The target was a DUF4031 domain-containing protein from Cupriavidus sp. USMAA2-4, possibly one domain of it.

Target sequence: MAIYVDDECIPWRGKQWCHLVADSLTELHEFARRLGLRRTWFQERSVYPHYDVTVSVRDKALTLGASMGDRSTIITCAKQLKAELYAERIAVPQS

Starting antibody Fv, the first current lead (HC, heavy chain; LC, light chain; each numbered sequentially): VH: QVQLKESGPGLVAPSQSLSITCTVSGFSLTDYDINWVRQPPGKGLEWLGMIEYNGDTSYNSALKSRLSISKDNSKSQVFLKMNSLHTDDTARYYCAREDRYAFGYWGQGTTLTVSS VL: DIQMTQSPASLSASVGETVTITCRASGNIYEFLAWYQQKQGKSPQLLVYYASSLADGVPSRFSGSGSGTQYSLKINSLQPEDFGSYYCQHLSHDTSTFGGGTKLEIK

This is the structural model for those sequences.
């Protein structure tokens, strides 16, 4: 459906970091692979699940079809992703 | 406290197969990806492949037909297998834990010599 | 597949000097690049990740920079413990590629 990045640009260890989210895990992980991100870079256990990207990766994401999202959009997507992660844990338990 | 340690046969004849074990401690293999890297004597580092936390594998395209990576999460062990060995497979073999964007922890490495 | 060309292959410098090691990627790698130090007989150790972020415990005299296809590791005010080999590494979703390495020797 849709992929979003923000412009929060949080300074950390000499870089500016932005968030990458999507309407679903499948869309997010497929898009992240196209960006070159590894699955384990996904912040699955965050309060708001996401990928962290720099400004240059965010610019690539926009070129590949992502949209700028405001904070409410990012939070809404992250909450949907968290709900999907919980549903996956119930359906296919890991041991 | 994170540790990785490689163990292998040391010496193997050409055309035979290699099996090296990476034993980890201080973390769970269900939480981290493990990568394999080798270094021929006096030469640079060469990535061989990886096994992800969920068991998915990826390999160096030039070596893919000869490589297999697997793991046993309950034993904290990752296995590298390589078939059809040549003398130029002589190298020090490392396993490394991928921490976001880089390999943050490396084993000490184990040397494999492929010789008649 | 991305190829990483690292230069120089070897470098001699004195304690207190500033040196720069470079890596060129065959295509845009979007700062997915790490730097490692390897002392003889030892395992590699992470210095820099994501092109410019210092790993924990790495002295601030090390710095990484670059974007697109061009990346550098700079070492200010070389110390005796800085001599050894240095490698850049590109990572992507299913691959990793190392540069050829740079041996940094004391002059």
């Amino acid at each position: 459906m849709a992929i979003y990045v923000d412009d929060e640009c949080i300074p950390w260890r000499g870089k500016q970091w932005c968030h990458l989210v999507a309407d679903s895990l499948t869309e997010l992980h497929e898009f992240a692979r196209r960006l070159g991100l590894r699955r384990t870079w996904f912040q699955e256990r965050s309060v708001y699940p996401h990928y962290d990207v720099t400004v240059s990766v965010r610019d690539k994401a926009l070129t590949l079809g992502a949209s700028m999202g405001d904070r409410s959009t990012i939070i809404t997507c992250a909450k949907q992703l968290k709900a999907e992660l919980y549903a996956e844990r119930i359906a296919v338990p890991q041991s | 406290q994170v540790q990785l340690k490689e163990s292998g046969p040391g010496l193997v004849a050409p055309s035979q197969s290699l099996s090296i074990t990476c034993t980890v401690s201080g973390f769970s293999l269900t939480d981290y990806d493990i990568n394999w890297v080798r270094q021929p004597p006096g030469k640079g580092l060469e990535w061989l492949g990886m096994i992800e936390y969920n068991g998915d594998t990826s390999y160096n395209s030039a070596l893919k037909s000869r490589l297999s990576i697997s793991k046993d999460n309950s034993k904290s062990q990752v296995f590298l297998k390589m078939n059809s060995l040549h003398t130029d497979d002589t190298a020090r073999y490392y396993c490394a834990r991928e921490d976001r964007y880089a390999f943050g922890y490396w084993g000490q490495g184990t040397t494999l010599t492929v010789s008649s | 597949d991305i190829q990483m060309t690292q230069s120089p292959a070897s470098l001699s410098a004195s304690v207190g000097e500033t040196v720069t090691i470079t890596c060129r990627a065959s295509g845009n790698i979007y700062e997915f690049l790490a730097w490692y130090q390897q002392k003889q007989g030892k395992s590699p150790q992470l210095l820099v990740y994501y092109a410019s972020s210092l790993a924990d415990g790495v002295p601030s005299r090390f710095s990484g920079s670059g974007s697109g296809t061009q990346y550098s590791l700079k070492i200010n005010s070389l110390q005796p413990e800085d001599f050894g080999s240095y490698y850049c590494q590109h990572l992507s979703h299913d691959t990793s590629t190392f540069g050829g390495g740079t041996k940094l020797e004391i002059k």

Every structure and binding outcome below was computed, by modelling each interface and then judging it by prediction; nothing was measured.

### Trial 1: HC E98D with LC S96P

If HC E98D and LC S96P are applied together to the binder, binding is predicted to go down by a large margin, so the current lead was kept. HC E98, in CDR-H3, had formed a salt bridge with target R38, packed against it, and made an H-bond to target W41. LC S96, in CDR-L3, had only grazed R38. The mutant's interface was modelled too uncertainly for its contacts to be read. D keeps the negative charge on a shorter side chain, so a poorer reach to R38 may have contributed, but the two swaps were not separated.

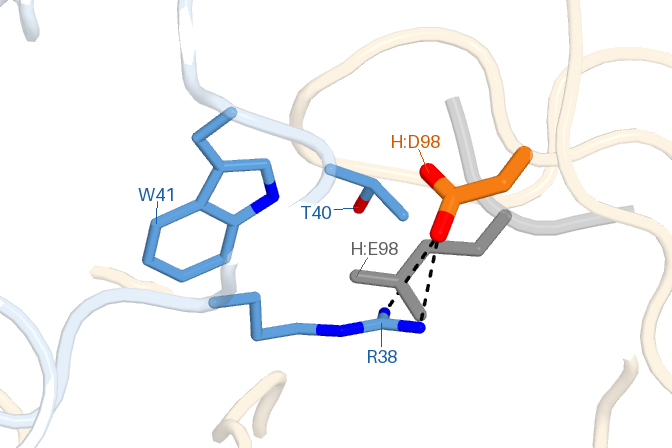
HC E98D near target R38, T40 and W41, with the old side chain in gray, the new one in orange and target residues in blue. Dashes in these pictures mark polar contacts in a single prediction; the description keeps to bonds found in a majority of the models.

### Trial 2: LC Y49I, L91M and T95P

Upon LC Y49I, L91M and T95P, the complex with the target was predicted to form far less readily, and the current lead stayed in place. Framework Y49 had made an H-bond to target R13. In CDR-L3, L91 had packed against target R38 and W41, while the backbone of T95 had made an H-bond to R38. No trustworthy contacts could be read for the replacements. P restricts the backbone, so T95P may have disturbed that last bond, though any of the three swaps could have been responsible.

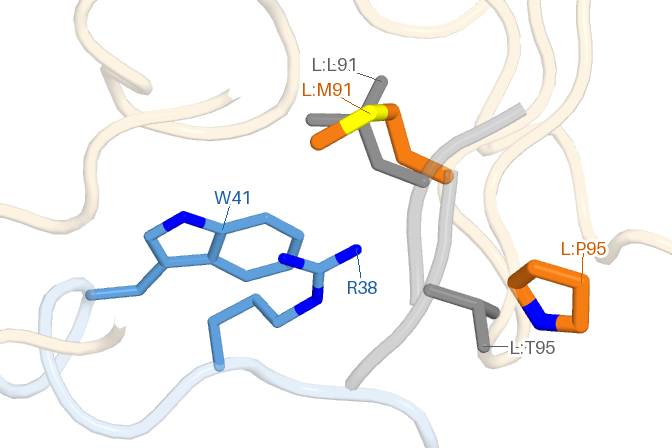
LC L91M and T95P near target R38 and W41.

### Trial 3: LC H93E

LC H93E was predicted to leave the antibody a weaker binder, and the current lead was retained. H93, in CDR-L3, had packed against target R33 and G36 and shared a backbone-to-backbone H-bond with G36. The position of E93 was not modelled with confidence. A negative charge near R33 might have been expected to help, so the known contacts do not explain the decline.

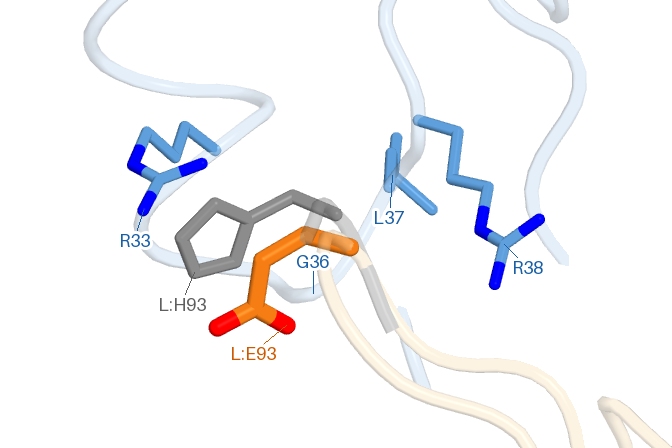
LC H93E near target R33, G36, L37 and R38.

### Trial 4: HC D31L

HC D31L was predicted to leave binding to the target about unchanged, and the current lead was not replaced. D31, in CDR-H1, had formed a salt bridge with target R45. L31 has no charge to offer and made only slight contact with target T40 and R45. Since the salt bridge disappeared at no clear cost, it probably contributed little on balance.

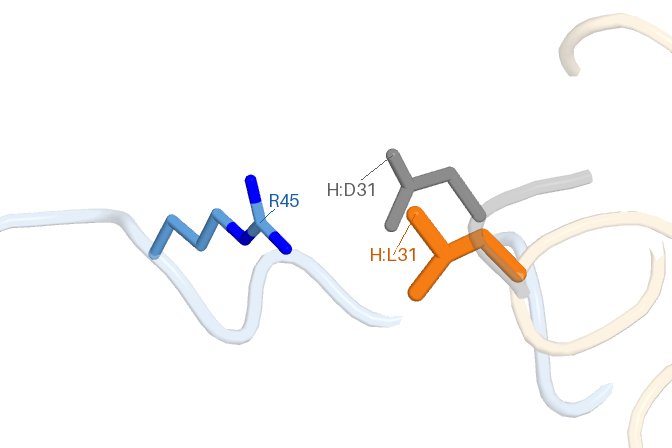
HC D31L near target R45.

### Trial 5: LC S53D with LC S92G

LC S53D and S92G / the target: predicted strongly unfavorable. The current lead therefore stood. The side chain of S53, in CDR-L2, had made an H-bond to the backbone of target R13, and the backbone of S92, in CDR-L3, had made one to target R38. The new interface could not be placed reliably. D53 would bring a negative charge towards positive R13, which sounds helpful, so the old contacts give no ready explanation, and neither swap can be singled out.

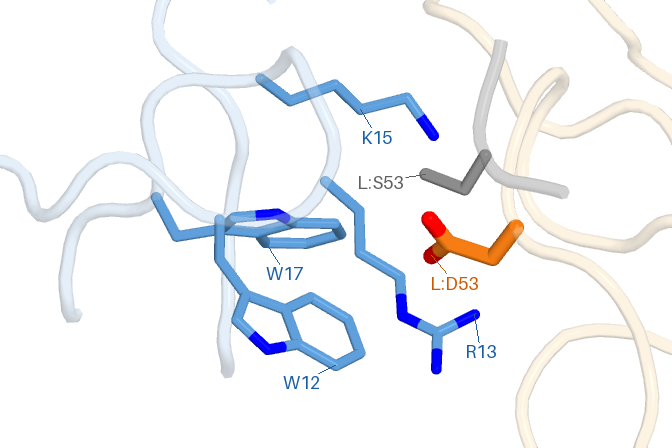
LC S53D near target W12, R13, K15 and W17.

### Trial 6: LC Y49F with LC S92N

If LC Y49F and S92N are applied to the binder, binding is predicted to go down, and this mutant was not carried forward. Y49 had made an H-bond to target R13, which F cannot replace because it lacks the hydroxyl. S92 had reached target R38 through its backbone. With the mutant's contacts unresolved and two swaps made at once, the loss could not be assigned to either.

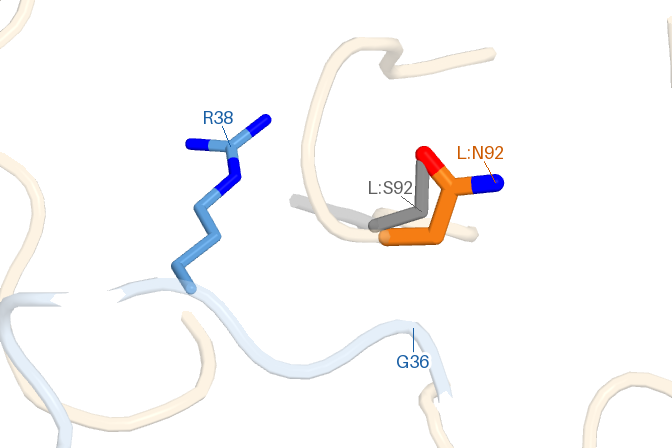
LC S92N near target G36 and R38.

### Trial 7: LC Y30W with LC S52G

Upon LC Y30W and S52G, the complex with the target was predicted to form less readily, leaving the current lead as it was. Y30, in CDR-L1, had packed against target K60, and S52, in CDR-L2, had made an H-bond to target K15. The mutant's pose was too doubtful to interpret. G has no side chain with which to restore the K15 bond, which may account for part of the loss, but the effect of Y30W was not isolated.

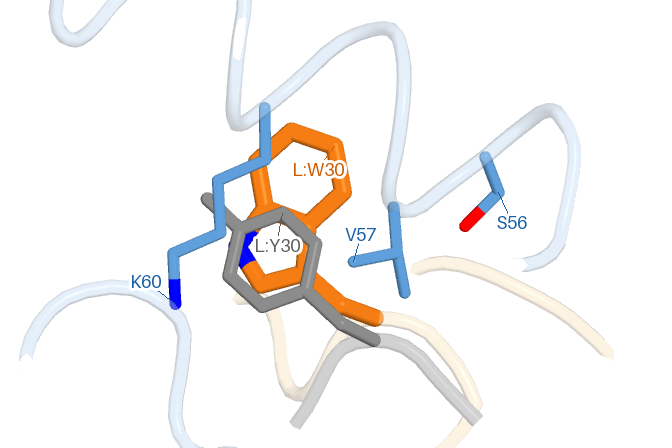
LC Y30W near target S56, V57 and K60.

### Trial 8: HC E98L

HC E98L was predicted to leave the antibody a far weaker binder, so the current lead was kept. This swap stood alone at the position changed to D in Trial 1. E98 had paired its negative charge with target R38 and made an H-bond to target W41. L can do neither, and its modelled placement was unreliable. Loss of the charge pairing with R38 is the likeliest reason.

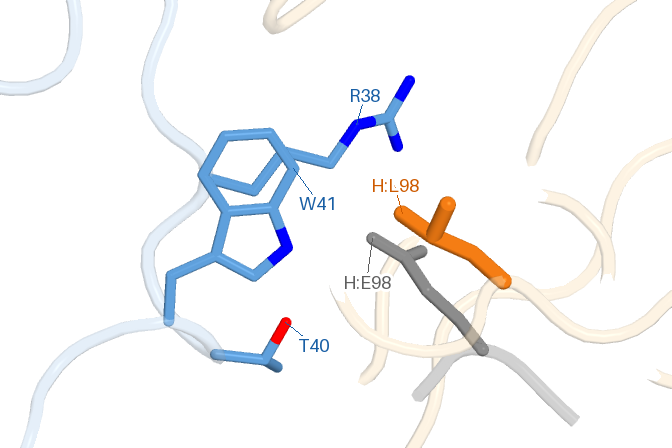
HC E98L near target R38, T40 and W41.

### Trial 9: LC S92Y

LC S92Y was predicted to leave binding to the target about unchanged, and the current lead stayed. S92 had made a backbone H-bond to target R38; Y92 instead packed against target G36 and made an H-bond to K60. Nearby, the backbone of LC L91 took up an H-bond to R38, and HC E52 formed a salt bridge with R33. Against that, LC H93 no longer packed on R33, and LC Y50 lost an H-bond to T54. The gains and losses may simply have offset each other.

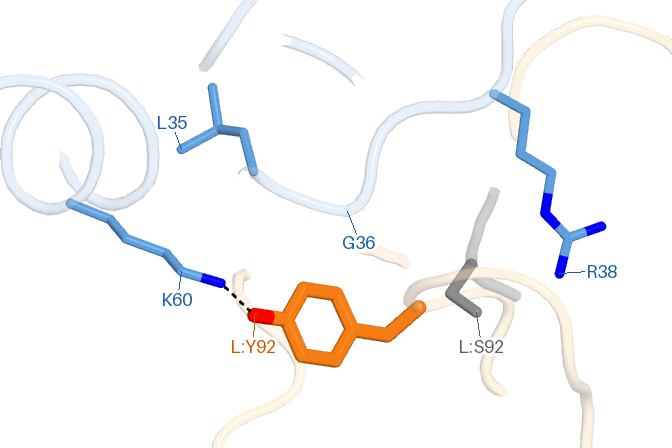
LC S92Y near target L35, G36, R38 and K60.

### Trial 10: LC Y50L

LC Y50L / the target: predicted favorable. This mutant became the current lead. Y50, in CDR-L2, had packed against target K15, W17 and T54, with H-bonds to both the side chain and the backbone of T54. L50 gave those up, packed against W17, and made a backbone H-bond to K15. HC D33 also stopped packing on T40. A compact, nonpolar side chain probably suits the aromatic W17 well enough to outweigh the lost polar contacts.

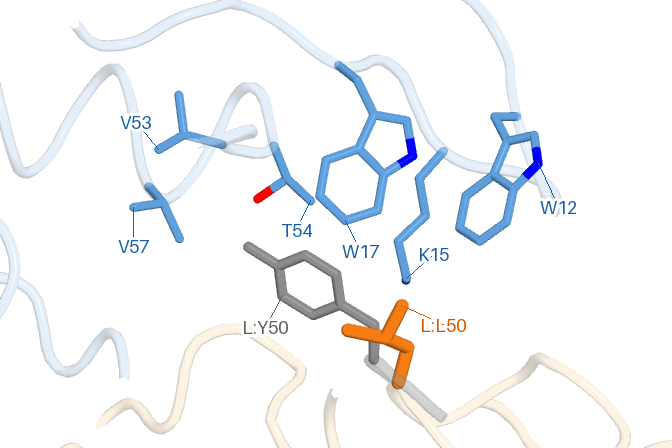
LC Y50L near target W12, K15, W17, V53, T54 and V57.

### Trial 11: HC D33N with HC Y53E

If HC D33N and Y53E are applied to the binder, binding is predicted to go up, and both swaps were carried into the new current lead. D33, in CDR-H1, had made only slight contact with target R38 and T40, and N33 did the same. Y53, in CDR-H2, had packed against target R39 and T40 with an H-bond to R39; E53 formed a salt bridge with R39 instead. HC E98 lost its H-bond to W41. The opposite charges of E53 and R39 may have helped, but the contribution of D33N remained unknown.

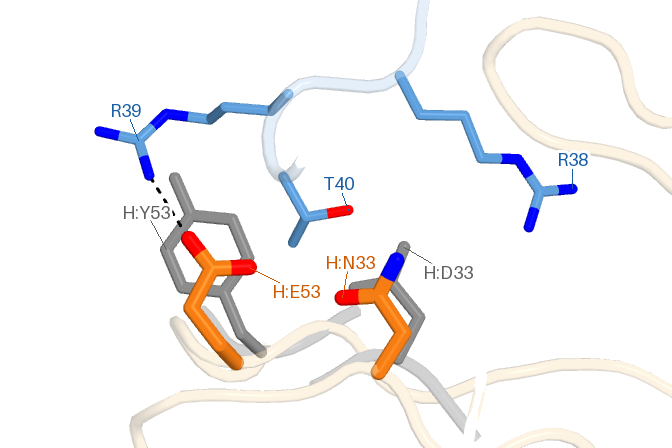
HC Y53E and D33N near target R38, R39 and T40.

### Trial 12: HC N54L

Upon HC N54L, the complex with the target was predicted to form about as readily, so the current lead was unchanged. N54, in CDR-H2, had made only marginal contact with target R39, and L54 had no lasting contact with the target at all. With so little at stake on either side, a flat result is unsurprising.

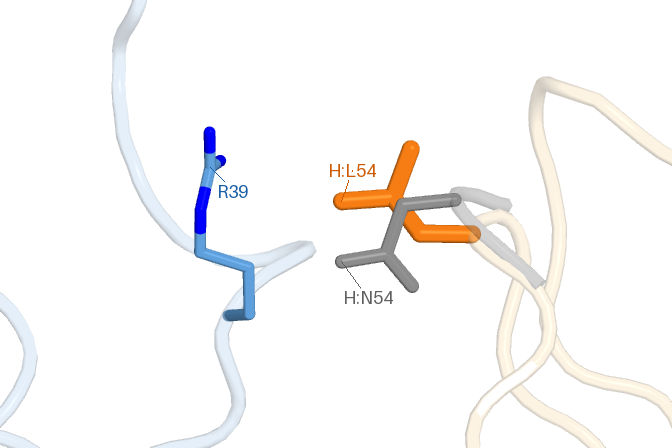
HC N54L near target R39.

### Trial 13: LC Y30V

LC Y30V was predicted to leave the antibody a weaker binder, and the current lead was kept. Y30 had packed against target S56, V57 and K60; V30 still met V57 and K60 but not S56. LC E31 gained an H-bond to S56 and LC D56 a salt bridge with R13, while E31 stopped packing on K15. The smaller, nonaromatic V probably covered too little of this surface for the new polar contacts to compensate.

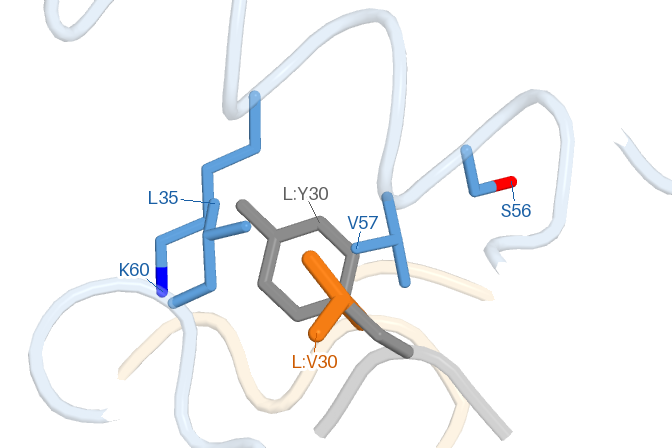
LC Y30V near target L35, S56, V57 and K60.

### Trial 14: HC E53R with LC Y49I and LC S96T

HC E53R, LC Y49I and LC S96T were together predicted to strengthen binding to the target, and all three entered the new current lead. E53 had formed a salt bridge with target R39; R53 formed one with E44, although it also sat close to the like charge of R45. I49 packed against R13, where Y49 had made an H-bond. T96 made an H-bond to R38, which S96 had merely grazed. Elsewhere, HC R100 gained a salt bridge with D52, HC Y101 packed on W12, and LC S53 made an H-bond to R13. The pairing of R53 with E44 may have helped, but credit cannot be divided among the three swaps.

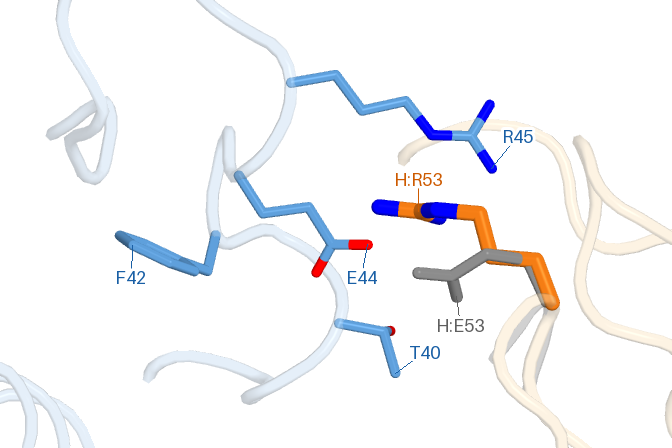
HC E53R near target T40, F42, E44 and R45, with the old binder laid onto the new pose.

### Trial 15: LC D94Y

LC D94Y / the target: predicted to have about no effect. The current lead was retained. D94, in CDR-L3, had made only slight contact with target R33 and R38. Y94 packed against R39, and neighboring LC H93 packed on A32. These additions brought no clear predicted benefit, and the contacts do not show why.

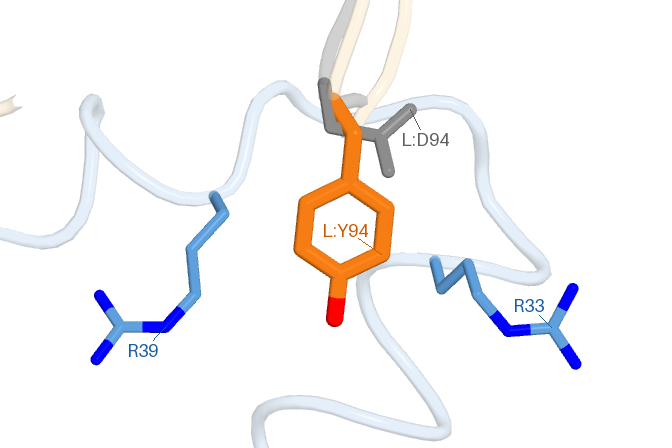
LC D94Y near target R33 and R39.

### Trial 16: LC L50Y with LC S92N

If LC L50Y and S92N are applied to the binder, binding is predicted to go down by a large margin, and the current lead held. L50 had packed against target W12 and W17 and made a backbone H-bond to K15. Y50 packed on K15, W17 and T54, losing W12 and the backbone bond. N92 kept the backbone H-bond to R38 that S92 had made. HC Y101 also left W12, and LC H93 exchanged an H-bond to the backbone of L37 for a backbone-to-backbone one with G36. Reduced nonpolar contact at W12 is a likely factor, though S92N was not tested separately.

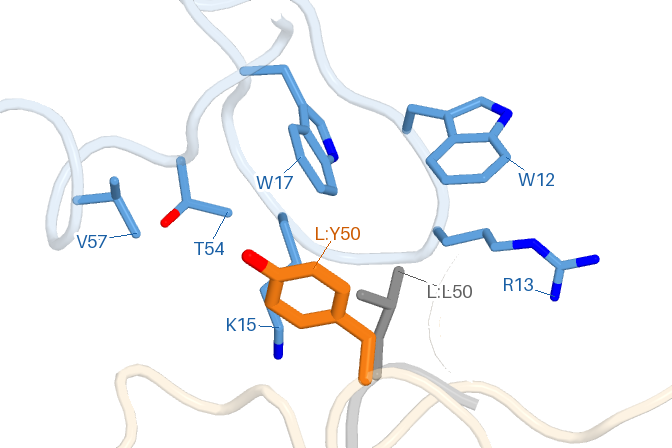
LC L50Y near target W12, R13, K15, W17, T54 and V57.

### Trial 17: HC R100L and Y101V with LC I49W

Upon HC R100L, HC Y101V and LC I49W, the complex with the target was predicted to form far less readily, so the current lead stayed. R100, in CDR-H3, had formed a salt bridge with target D52; L100 packed on W12 and made a backbone H-bond to W41. Y101 had packed against W12, W17 and W41, whereas V101 reached only W41. W49 added W12 to the R13 contact of I49. Losing both a charge pair and an aromatic side chain among tryptophans probably hurt, but the three swaps were not separated.

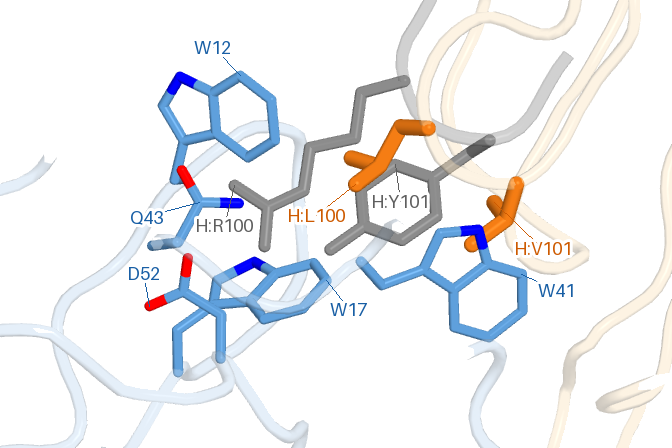
HC R100L and Y101V near target W12, W17, W41, Q43 and D52.

### Trial 18: LC S53R

LC S53R was predicted to leave the antibody a far weaker binder, and the current lead was not displaced. S53 had packed against target R13 and made an H-bond to it. R53 still packed there, but with its positive charge close to that of R13, and the neighboring backbone H-bond from LC L54 to R13 was lost. Repulsion between like charges is the probable cause.

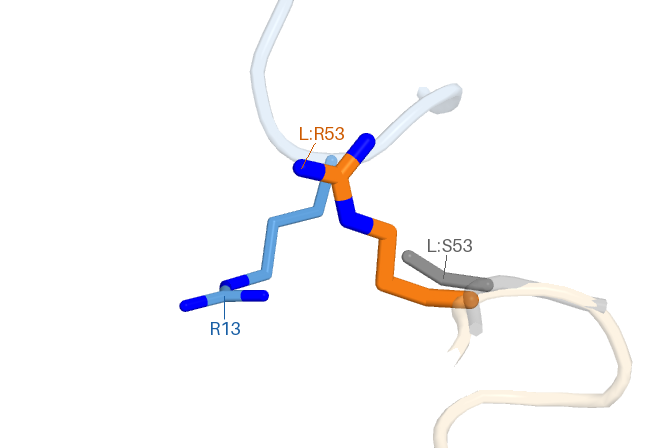
LC S53R near target R13.

### Final design

The best design overall was the Trial 14 mutant, which differed from the start by HC D33N and Y53R and by LC Y49I, Y50L and S96T. It was predicted to bind far better than the starting antibody, through a confidently modelled interface.

Final antibody Fv: VH: QVQLKESGPGLVAPSQSLSITCTVSGFSLTDYNINWVRQPPGKGLEWLGMIERNGDTSYNSALKSRLSISKDNSKSQVFLKMNSLHTDDTARYYCAREDRYAFGYWGQGTTLTVSS VL: DIQMTQSPASLSASVGETVTITCRASGNIYEFLAWYQQKQGKSPQLLVILASSLADGVPSRFSGSGSGTQYSLKINSLQPEDFGSYYCQHLSHDTTTFGGGTKLEIK

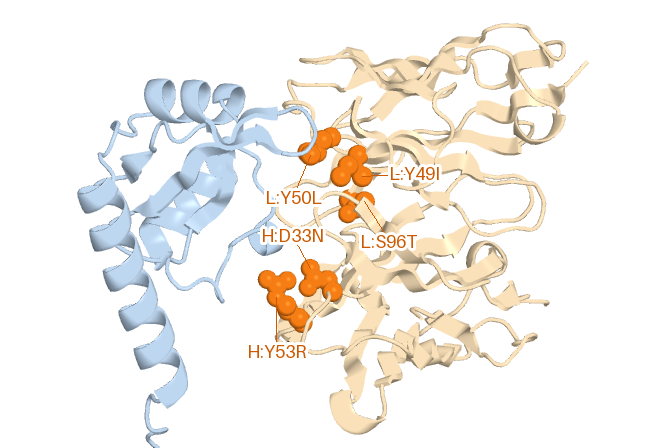
The whole final complex, with the target in pale blue, the binder in pale orange, and side chains that differ from the start as orange spheres.

### What this target wants from a binder

The predictions favor a binder that answers the target's many arginines with negative charge or H-bonds and covers its tryptophans with nonpolar or aromatic side chains. HC 98 carried the clearest charge requirement: E paired with R38, neutral L was far worse, and shorter D also failed, though alongside another swap. LC 50 favored L against W12 and W17; Y was inferior in both directions of exchange, once in company with S92N. HC Y101 covered the same tryptophans and HC R100 paired with D52, and both are best kept, although they were only tested together.

LC 30 favored Y over the smaller V, while W was tried only in a losing pair. LC 53 favored small, neutral S beside R13: R was far worse alone, and D failed in combination. LC H93 is also best kept, for reasons the contacts leave open. The backbone H-bonds to R38 from CDR-L3 argue for caution with P there.

HC 53 accepted charge of either sign, E facing R39 or R facing E44, but always alongside other swaps. The same doubt covers I at LC 49 and T at LC 96. HC 31, HC 54 and LC 94 tolerated the single swaps tried, as did LC 92 with Y, so they offer less leverage. The main things to avoid are removing the negative charge facing R38, adding positive charge beside R13, and trimming the side chains that cover the tryptophans.